A proline, unusual for its place within a helix, sits among leucine, valine, tyrosine and glutamate side chains on the surface of the target, a HigA-family addiction module antidote protein from Oxalobacteraceae. The binder is a 69-residue minibinder. Every structure and outcome here comes from a prediction model, and none has been measured in an assay.

Target sequence: MITMHPGEYLSEVYLEPLGMTQSDLAKRLQVDKSSVSRVISGKADLSAEMAVRLSNVFDLSAEAWMEMQATHSLMLARKSFAVVKLFRTQR

Starting binder: SNFKMDDPKARIRIWARRMLFEYRRGKANGMTPEDVRALFKDDVKANGPDFDKAFALFLELLAKEEAAQ

The two are predicted to dock like this:
């Protein structure tokens, strides 16, 4: 609940205040609109390539985009897993 | 339609939205609006009055969001 998907950040922080559509963004990033749509809807993770492309358009670094994605991915993983044991030979 | 990051008006709006996003993200852990301001303190130093305008806009957006709930 604390960590938001990077697509939501992209939409709320950049697209909405700039009046930029997903189609406008896809054109500037030189990617298919579906690639943008899937990231914004949360259906796809934000890739390192996308992070670099976004950093060329907006003022947030590729590293910041990747950190946001990693934080979100870890939040989901922590919700989904019991503690992983290191005692493989005891199985 | 001109969305370049060097546009002061766009920068203020984007920063206000960043602040709102960080507030929502940290609210459950006790983050206050002043804590959000502190997170961006280096940006305050670099951007002066535009950052203060962004913080004021953030507070306005937050108040509107809370009133709509």
């Amino acid at each position: 609940m604390i960590t938001m998907h990077p697509g939501e950040y992209l939409s709320e922080v950049y697209l909405e205040p700039l009046g930029m559509t997903q189609s406008d963004l896809a054109k500037r990033l030189q990617v298919d609109k579906s690639s943008v749509s899937r990231v914004i809807s949360g259906k796809a993770d934000l890739s390192a390539e996308m992070a670099v492309r976004l950093s060329n358009v907006f003022d947030l670094s590729a590293e910041a985009w990747m950190e946001m994605q990693a934080t979100h991915s870890l939040m989901l993983a922590r919700k989904s897993f019991a503690v992983v044991k290191l005692f493989r030979t005891q199985r | 339609s001109n969305f370049k990051m060097d546009d002061p008006k766009a920068r203020i709006r984007i920063w206000a939205r960043r602040m709102l996003f960080e507030y929502r993200r940290g609210k459950a852990n006790g983050m206050t609006p002043e804590d959000v301001r502190a997170l961006f303190k280096d940006d305050v130093k670099a951007n002066g009055p535009d950052f203060d305008k962004a913080f004021a806009l953030f507070l306005e957006l937050l108040a509107k969001e809370e009133a709509a709930q």

At the start, F3 and M5 in the binder's opening loop rest on target L18, M20, R28, F58 and D59. The binder's first helix supplies the rest of the interface through R13, I14, R17, R18, F21 and R24. Each trial makes one or two swaps in the working design, meaning the best variant so far.

Trial 1 makes the swap R18H in the first helix, where the arginine forms a salt bridge with target D59. The variant underperforms in silico and is set aside. The model cannot place it on the target with confidence, so there are no new contacts to read. Histidine is shorter and mostly uncharged, and it probably cannot replace that salt bridge.

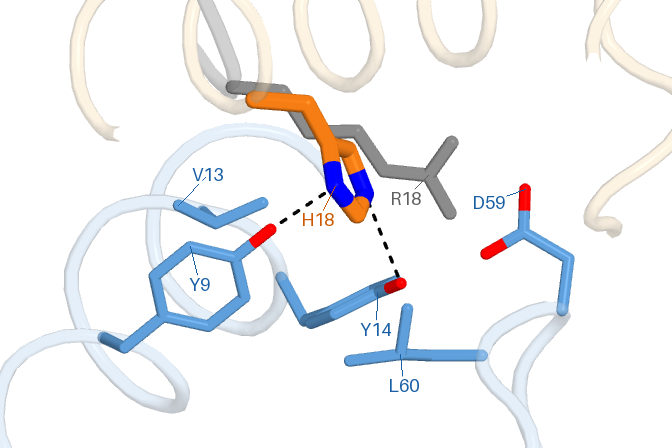
R18H is shown near target Y9, Y14 and D59, with the old side chain gray, the new one orange and target residues blue. The close-ups each come from a single predicted structure, whose polar contacts are dashed; only those that persist from model to model count as bonds in the text.

Trial 2 moves one position back with R17E, replacing an arginine that lies against target V13 and P17. This too underperforms in silico, and R17 stays. Again no reliable pose emerges. With target E12 and E16 nearby, repulsion between negative charges is a plausible cause.

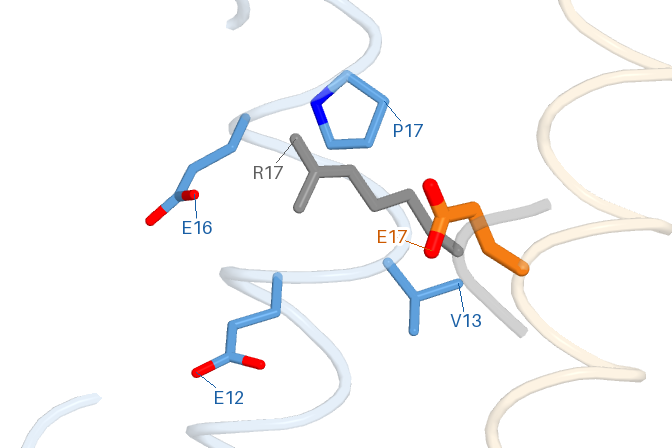
R17E appears beside target E12, V13, E16 and P17.

Trial 3 pairs I14M with F21M in the first helix. The isoleucine touches target Y14 and L18, while the phenylalanine covers target M4, Y9 and V13. The computed result is about level with the working design, so neither swap is kept. Binder M14 adds target P17, M21 meets target M4, E8, Y9 and E12, and binder R25 now reaches M4 as well. Flexible, nonpolar methionines seem able to fill these spaces without improving on them.

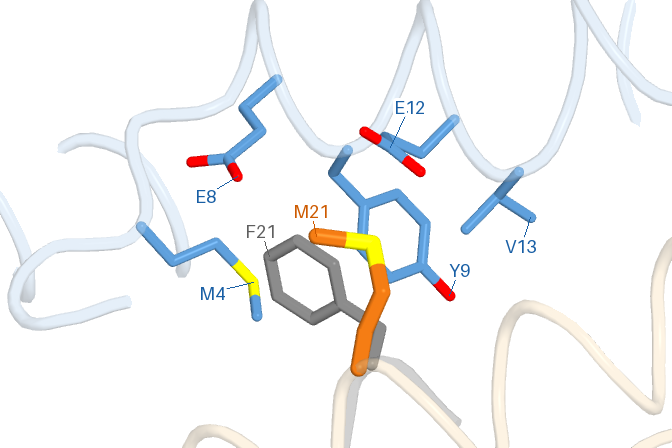
F21M is shown among target M4, E8, Y9, E12 and V13.

Trial 4 introduces A10V early in the first helix, where alanine only grazes target L18. In silico it outperforms the start and becomes the working design. Valine settles against both P17 and L18 of the target, and its extra methyl groups probably cover nonpolar surface that alanine leaves open. Elsewhere, binder F3 gains target D24 and binder R24 gains target M4, while binder M5 and I14 let go of target F58 and L18, respectively.

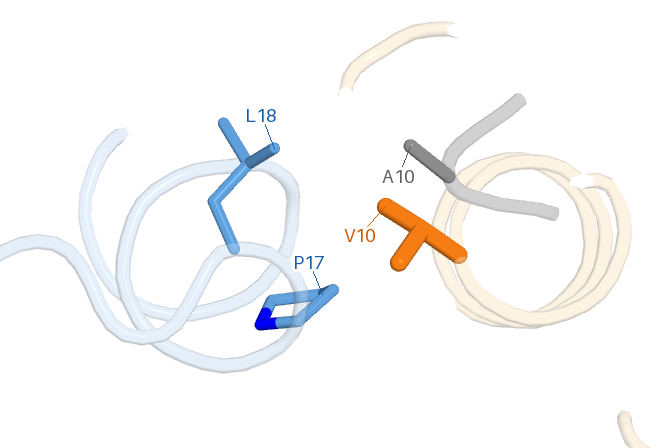
A10V is shown with target P17 and L18.

Trial 5 combines K4D, at a loop position with no lasting target contact, and R13S, at a helix position resting on target P17. The pair outperforms the working design by a wide margin in silico, and both swaps are carried forward. Binder D4 just brushes target L18, and S13 keeps the proline contact. Binder R17 gains a hydrogen bond to the backbone of target E12 and packing on P17, and binder F21 also reaches E12. A smaller neighbor may give R17 room to settle, but neither swap can be credited alone.

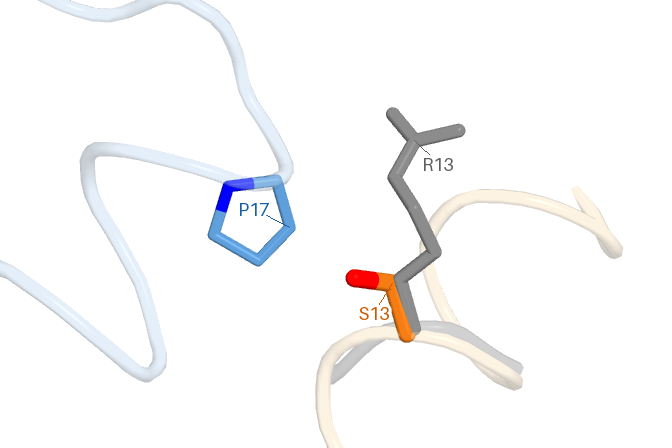
R13S is shown next to target P17.

Trial 6 tests R17Q. By now this binder arginine lies along target V13, E16 and P17, forms a salt bridge with E16 and hydrogen-bonds to the E12 backbone. Glutamine greatly underperforms it in silico and is dropped. Q17 still touches target V13 and P17 but makes neither polar interaction, which suggests that arginine's reach and charge matter beyond simple packing.

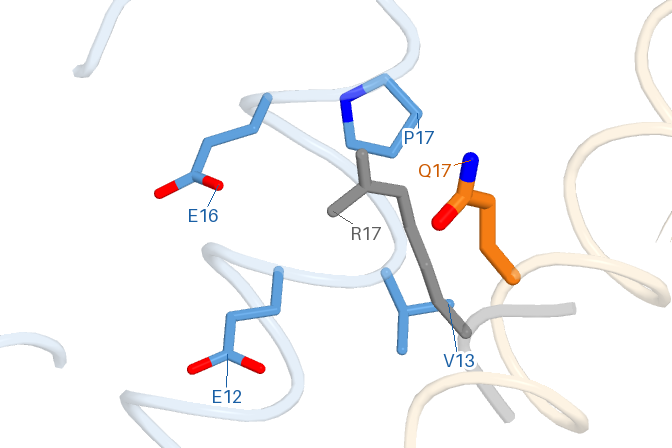
R17Q appears with target E12, V13, E16 and P17.

Trial 7 brings together F21V and R24K. The phenylalanine spans target E8, Y9, E12 and V13, and the arginine touches target I2 and pairs with the charge of E12. The variant underperforms in silico, leaving the working design unchanged. V21 contacts only target M4 and Y9, K24 finds no stable partner, and binder R17 loses its hydrogen bond and salt bridge. Both new side chains are shorter, and either could loosen this part of the interface.

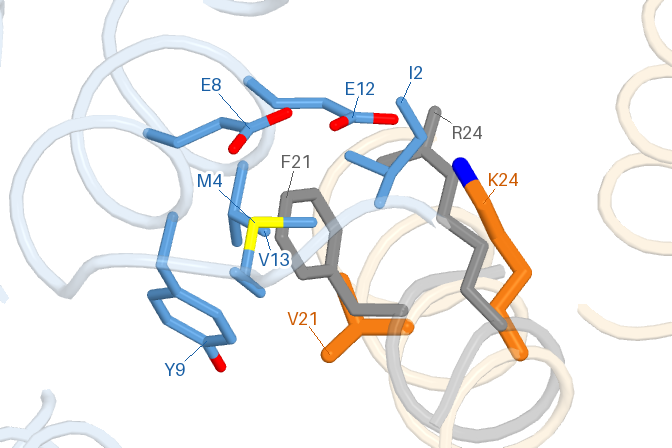
F21V and R24K are shown with target I2, M4, E8, Y9, E12 and V13.

Trial 8 makes R17P and E22D in the first helix. The arginine engages target E12, V13, E16 and P17, whereas the glutamate has no consistent target contact. In silico the combination underperforms severely and is discarded, with no trustworthy pose. Proline removes the charge and tends to disrupt helices, though this trial cannot separate its effect from the aspartate's.

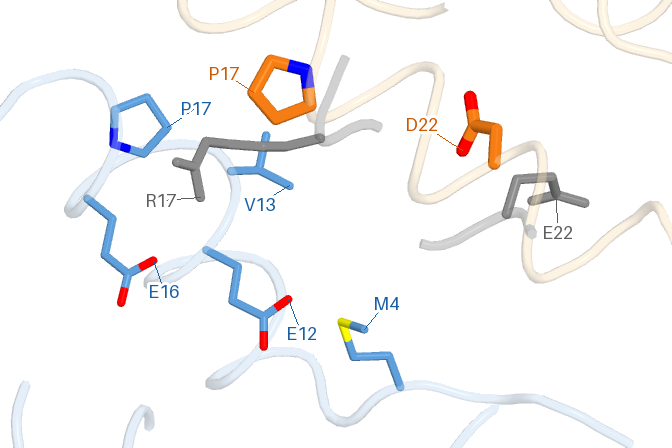
R17P and E22D are shown with target M4, E12, V13, E16 and P17.

Trial 9 tries R25M late in the first helix, where arginine leans on target M4. The prediction hardly changes, and R25 stays. Methionine keeps the same contact, although binder R17 loses its backbone hydrogen bond to target E12. Charge appears dispensable at position 25.

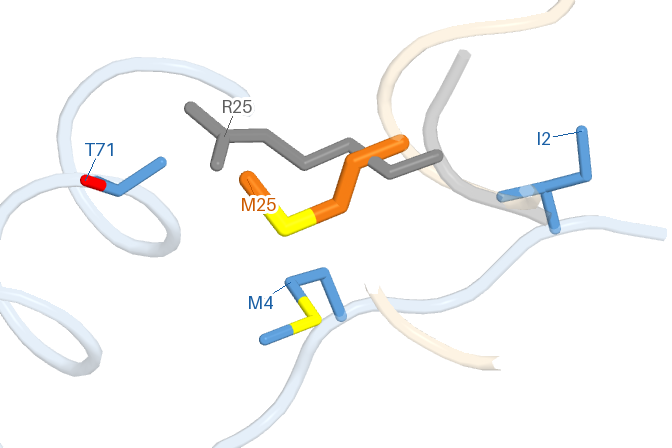
R25M appears near target I2, M4 and T71.

Trial 10 replaces the same arginine, still against target M4, through R25Y. It roughly matches the working design in silico and is not adopted. Tyrosine also rests on target M4, so this contact seems to accept quite different large side chains.

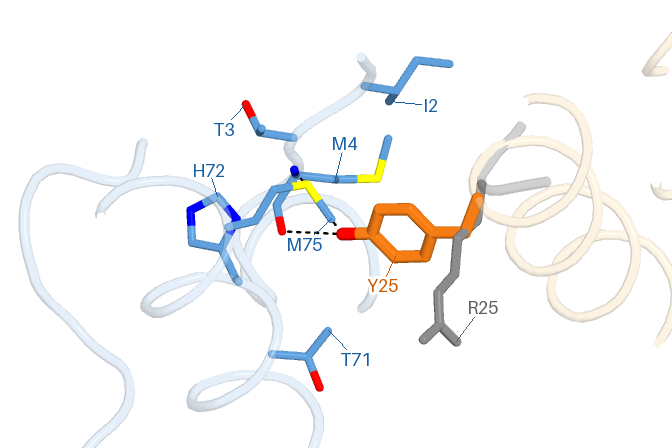
R25Y is shown with target residues including I2, M4, H72 and M75.

Trial 11 makes F58Y in the binder's third helix, at a residue that does not regularly touch the target. The computed outcome is essentially a tie, and phenylalanine remains. Tyrosine stays clear of the target too. Binder R17 again loses its hydrogen bond to target E12, suggesting that this bond alone is not decisive.

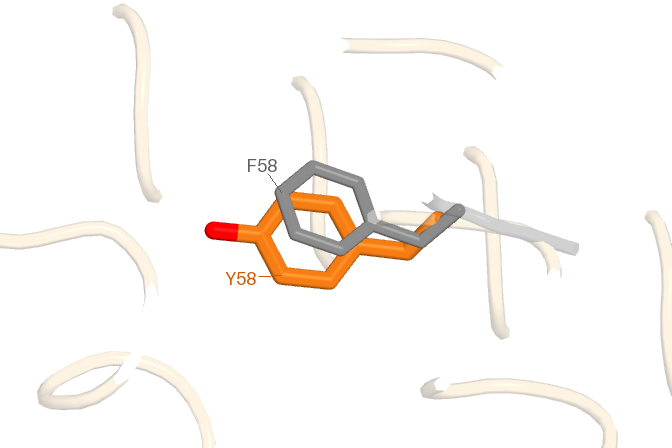
Binder swap F58Y is shown with no target residue close enough to draw.

Trial 12 places N2E in the opening loop, where asparagine skims target L18. The variant performs about as well as the working design in silico and is not retained. Glutamate makes only glancing contact with target R28, probably too little for the opposite charges to help.

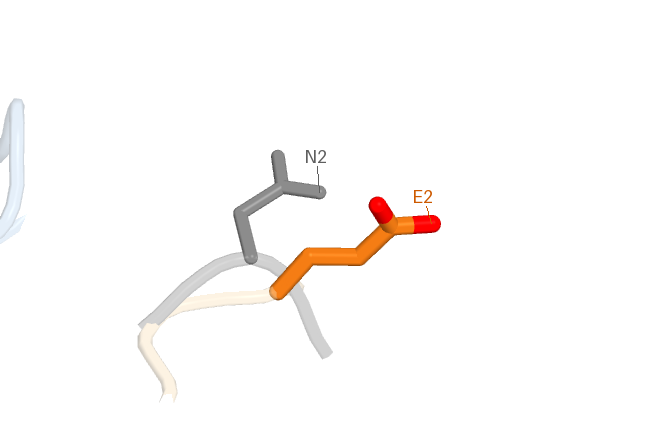
N2E is shown without target residues, as none lies near enough.

Trial 13 takes E22D by itself, at the first-helix glutamate that lacks a steady target partner. It underperforms heavily in silico, so E22 stays. Aspartate has no steady partner either, yet binder M5 loses target Y14 and L18, binder S13 loses target P17, and binder I14 picks up L18. Direct contacts do not explain the result. Aspartate is less suited to helices and may disturb the one carrying the interface. It follows that proline cannot take all the blame in trial 8.

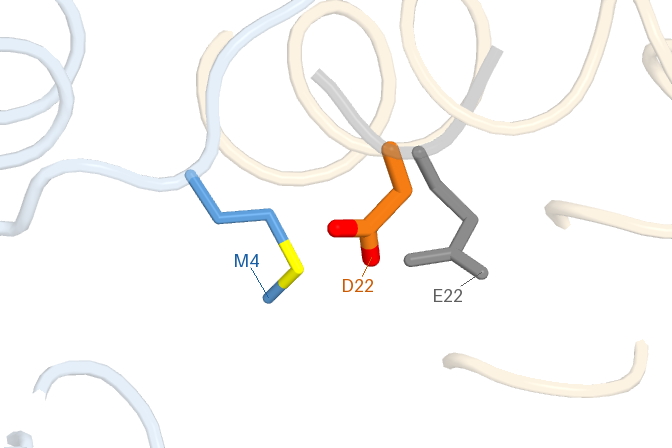
E22D is shown with target M4.

Trial 14 joins M5F to K27R. The loop methionine nestles against target Y14, L18 and D59, while the first-helix lysine scarcely reaches target I2. In silico this variant falls far short, underperforming the working design, and is dropped. F5 lies on target F58 and D59, and R27 holds no contact. Binder F3, V10 and S13 lose target D24, L18 and P17, respectively, while new hydrogen bonds link binder R18 to target Y9 and binder N29 to the target I2 backbone. The rigid ring may shift the binder's seating, though the swaps are not tested separately.

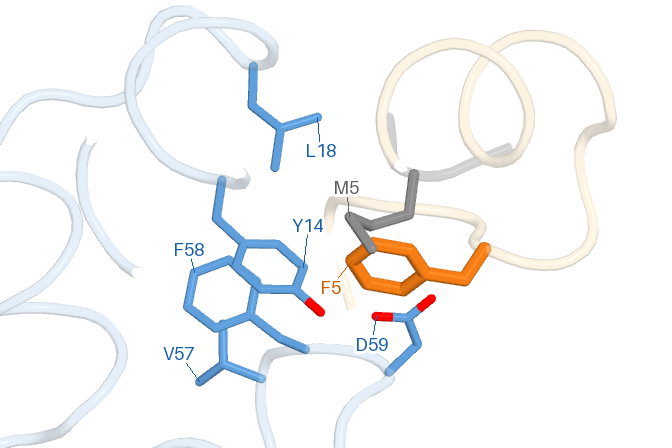
M5F appears among target Y14, L18, V57, F58 and D59.

Trial 15 couples V10L, at the valine on target P17 and L18, with F21V, at the ring over target E8, Y9, E12 and V13. The pair underperforms sharply in silico, and neither is kept. Its placement is too uncertain to show contacts. Leucine may crowd one end of the helix while valine underfills the other.

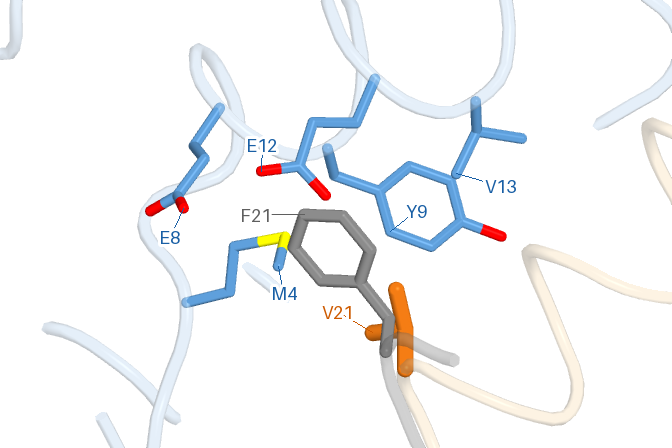
F21V is shown with target M4, E8, Y9, E12 and V13.

Trial 16 makes P49V in a binder loop, where proline has no persistent contact with the target. The variant outperforms the working design in silico and takes its place. Valine makes no such contact either, so the interface offers no explanation. An effect on the binder's own fold is possible.

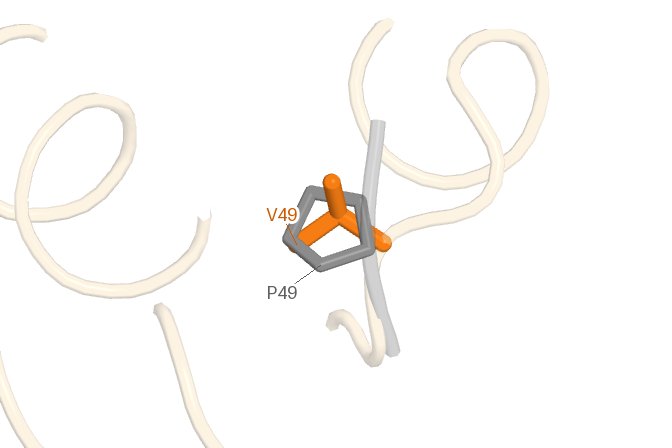
P49V is shown with no target residue within drawing range.

Trial 17 applies V10W to the valine lying against target P17 and L18. Tryptophan underperforms by a large margin in silico, and valine stays. W10 touches only L18, binder S13 and I14 both lose target P17, and binder F21 loses target E8. The bulky ring probably props the helix away from a surface that alanine underfills and valine fits.

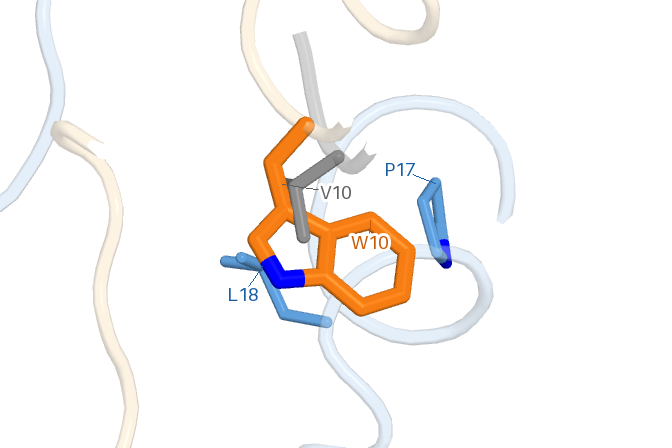
V10W is shown beside target P17 and L18.

The best design overall is the one from trial 16, which carries K4D, A10V, R13S and P49V. It far outperforms the start in silico, and its interface is predicted with confidence.

Final binder: SNFDMDDPKVRISIWARRMLFEYRRGKANGMTPEDVRALFKDDVKANGVDFDKAFALFLELLAKEEAAQ

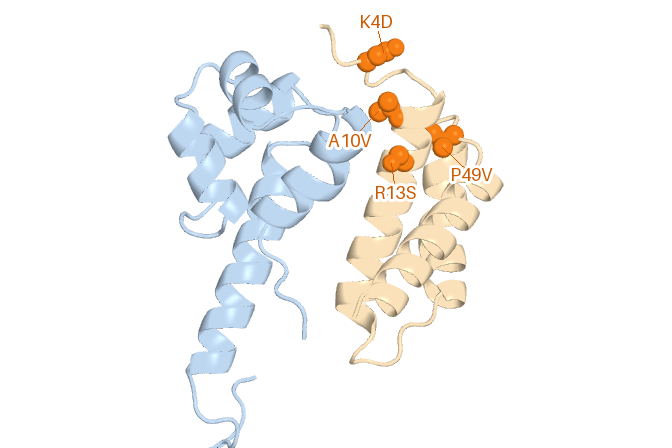
The final complex is shown with the target pale blue, the binder pale orange and side chains that differ from the start as orange spheres.

For this target, the predictions favor a helix that lays nonpolar side chains along the site and meets the surrounding acids with arginines. Binder position 10 does best with a compact valine against target P17 and L18. Binder I14 covers target V13, Y14 and P17, and F21 covers target M4, E8 and Y9, with methionines tolerated as a pair at these positions. Binder R17, R18 and R24 form modelled salt bridges with target E16, D59 and E12, respectively, and single swaps support the first two most directly. In the binder's loop, F3 and a flexible M5 extend the packing around target L18. Binder D4 and S13 are favored together, as is V49 away from the interface, while positions 2, 25 and 58 accept the alternatives tried.

The predictions argue against giving up the positive charge at binder position 17 or 18, placing tryptophan at 10, or shortening E22 to aspartate, even though it has no steady target contact. Valine at 21, lysine at 24, leucine at 10, phenylalanine at 5 and arginine at 27 also call for caution, although the evidence against them comes only from paired swaps.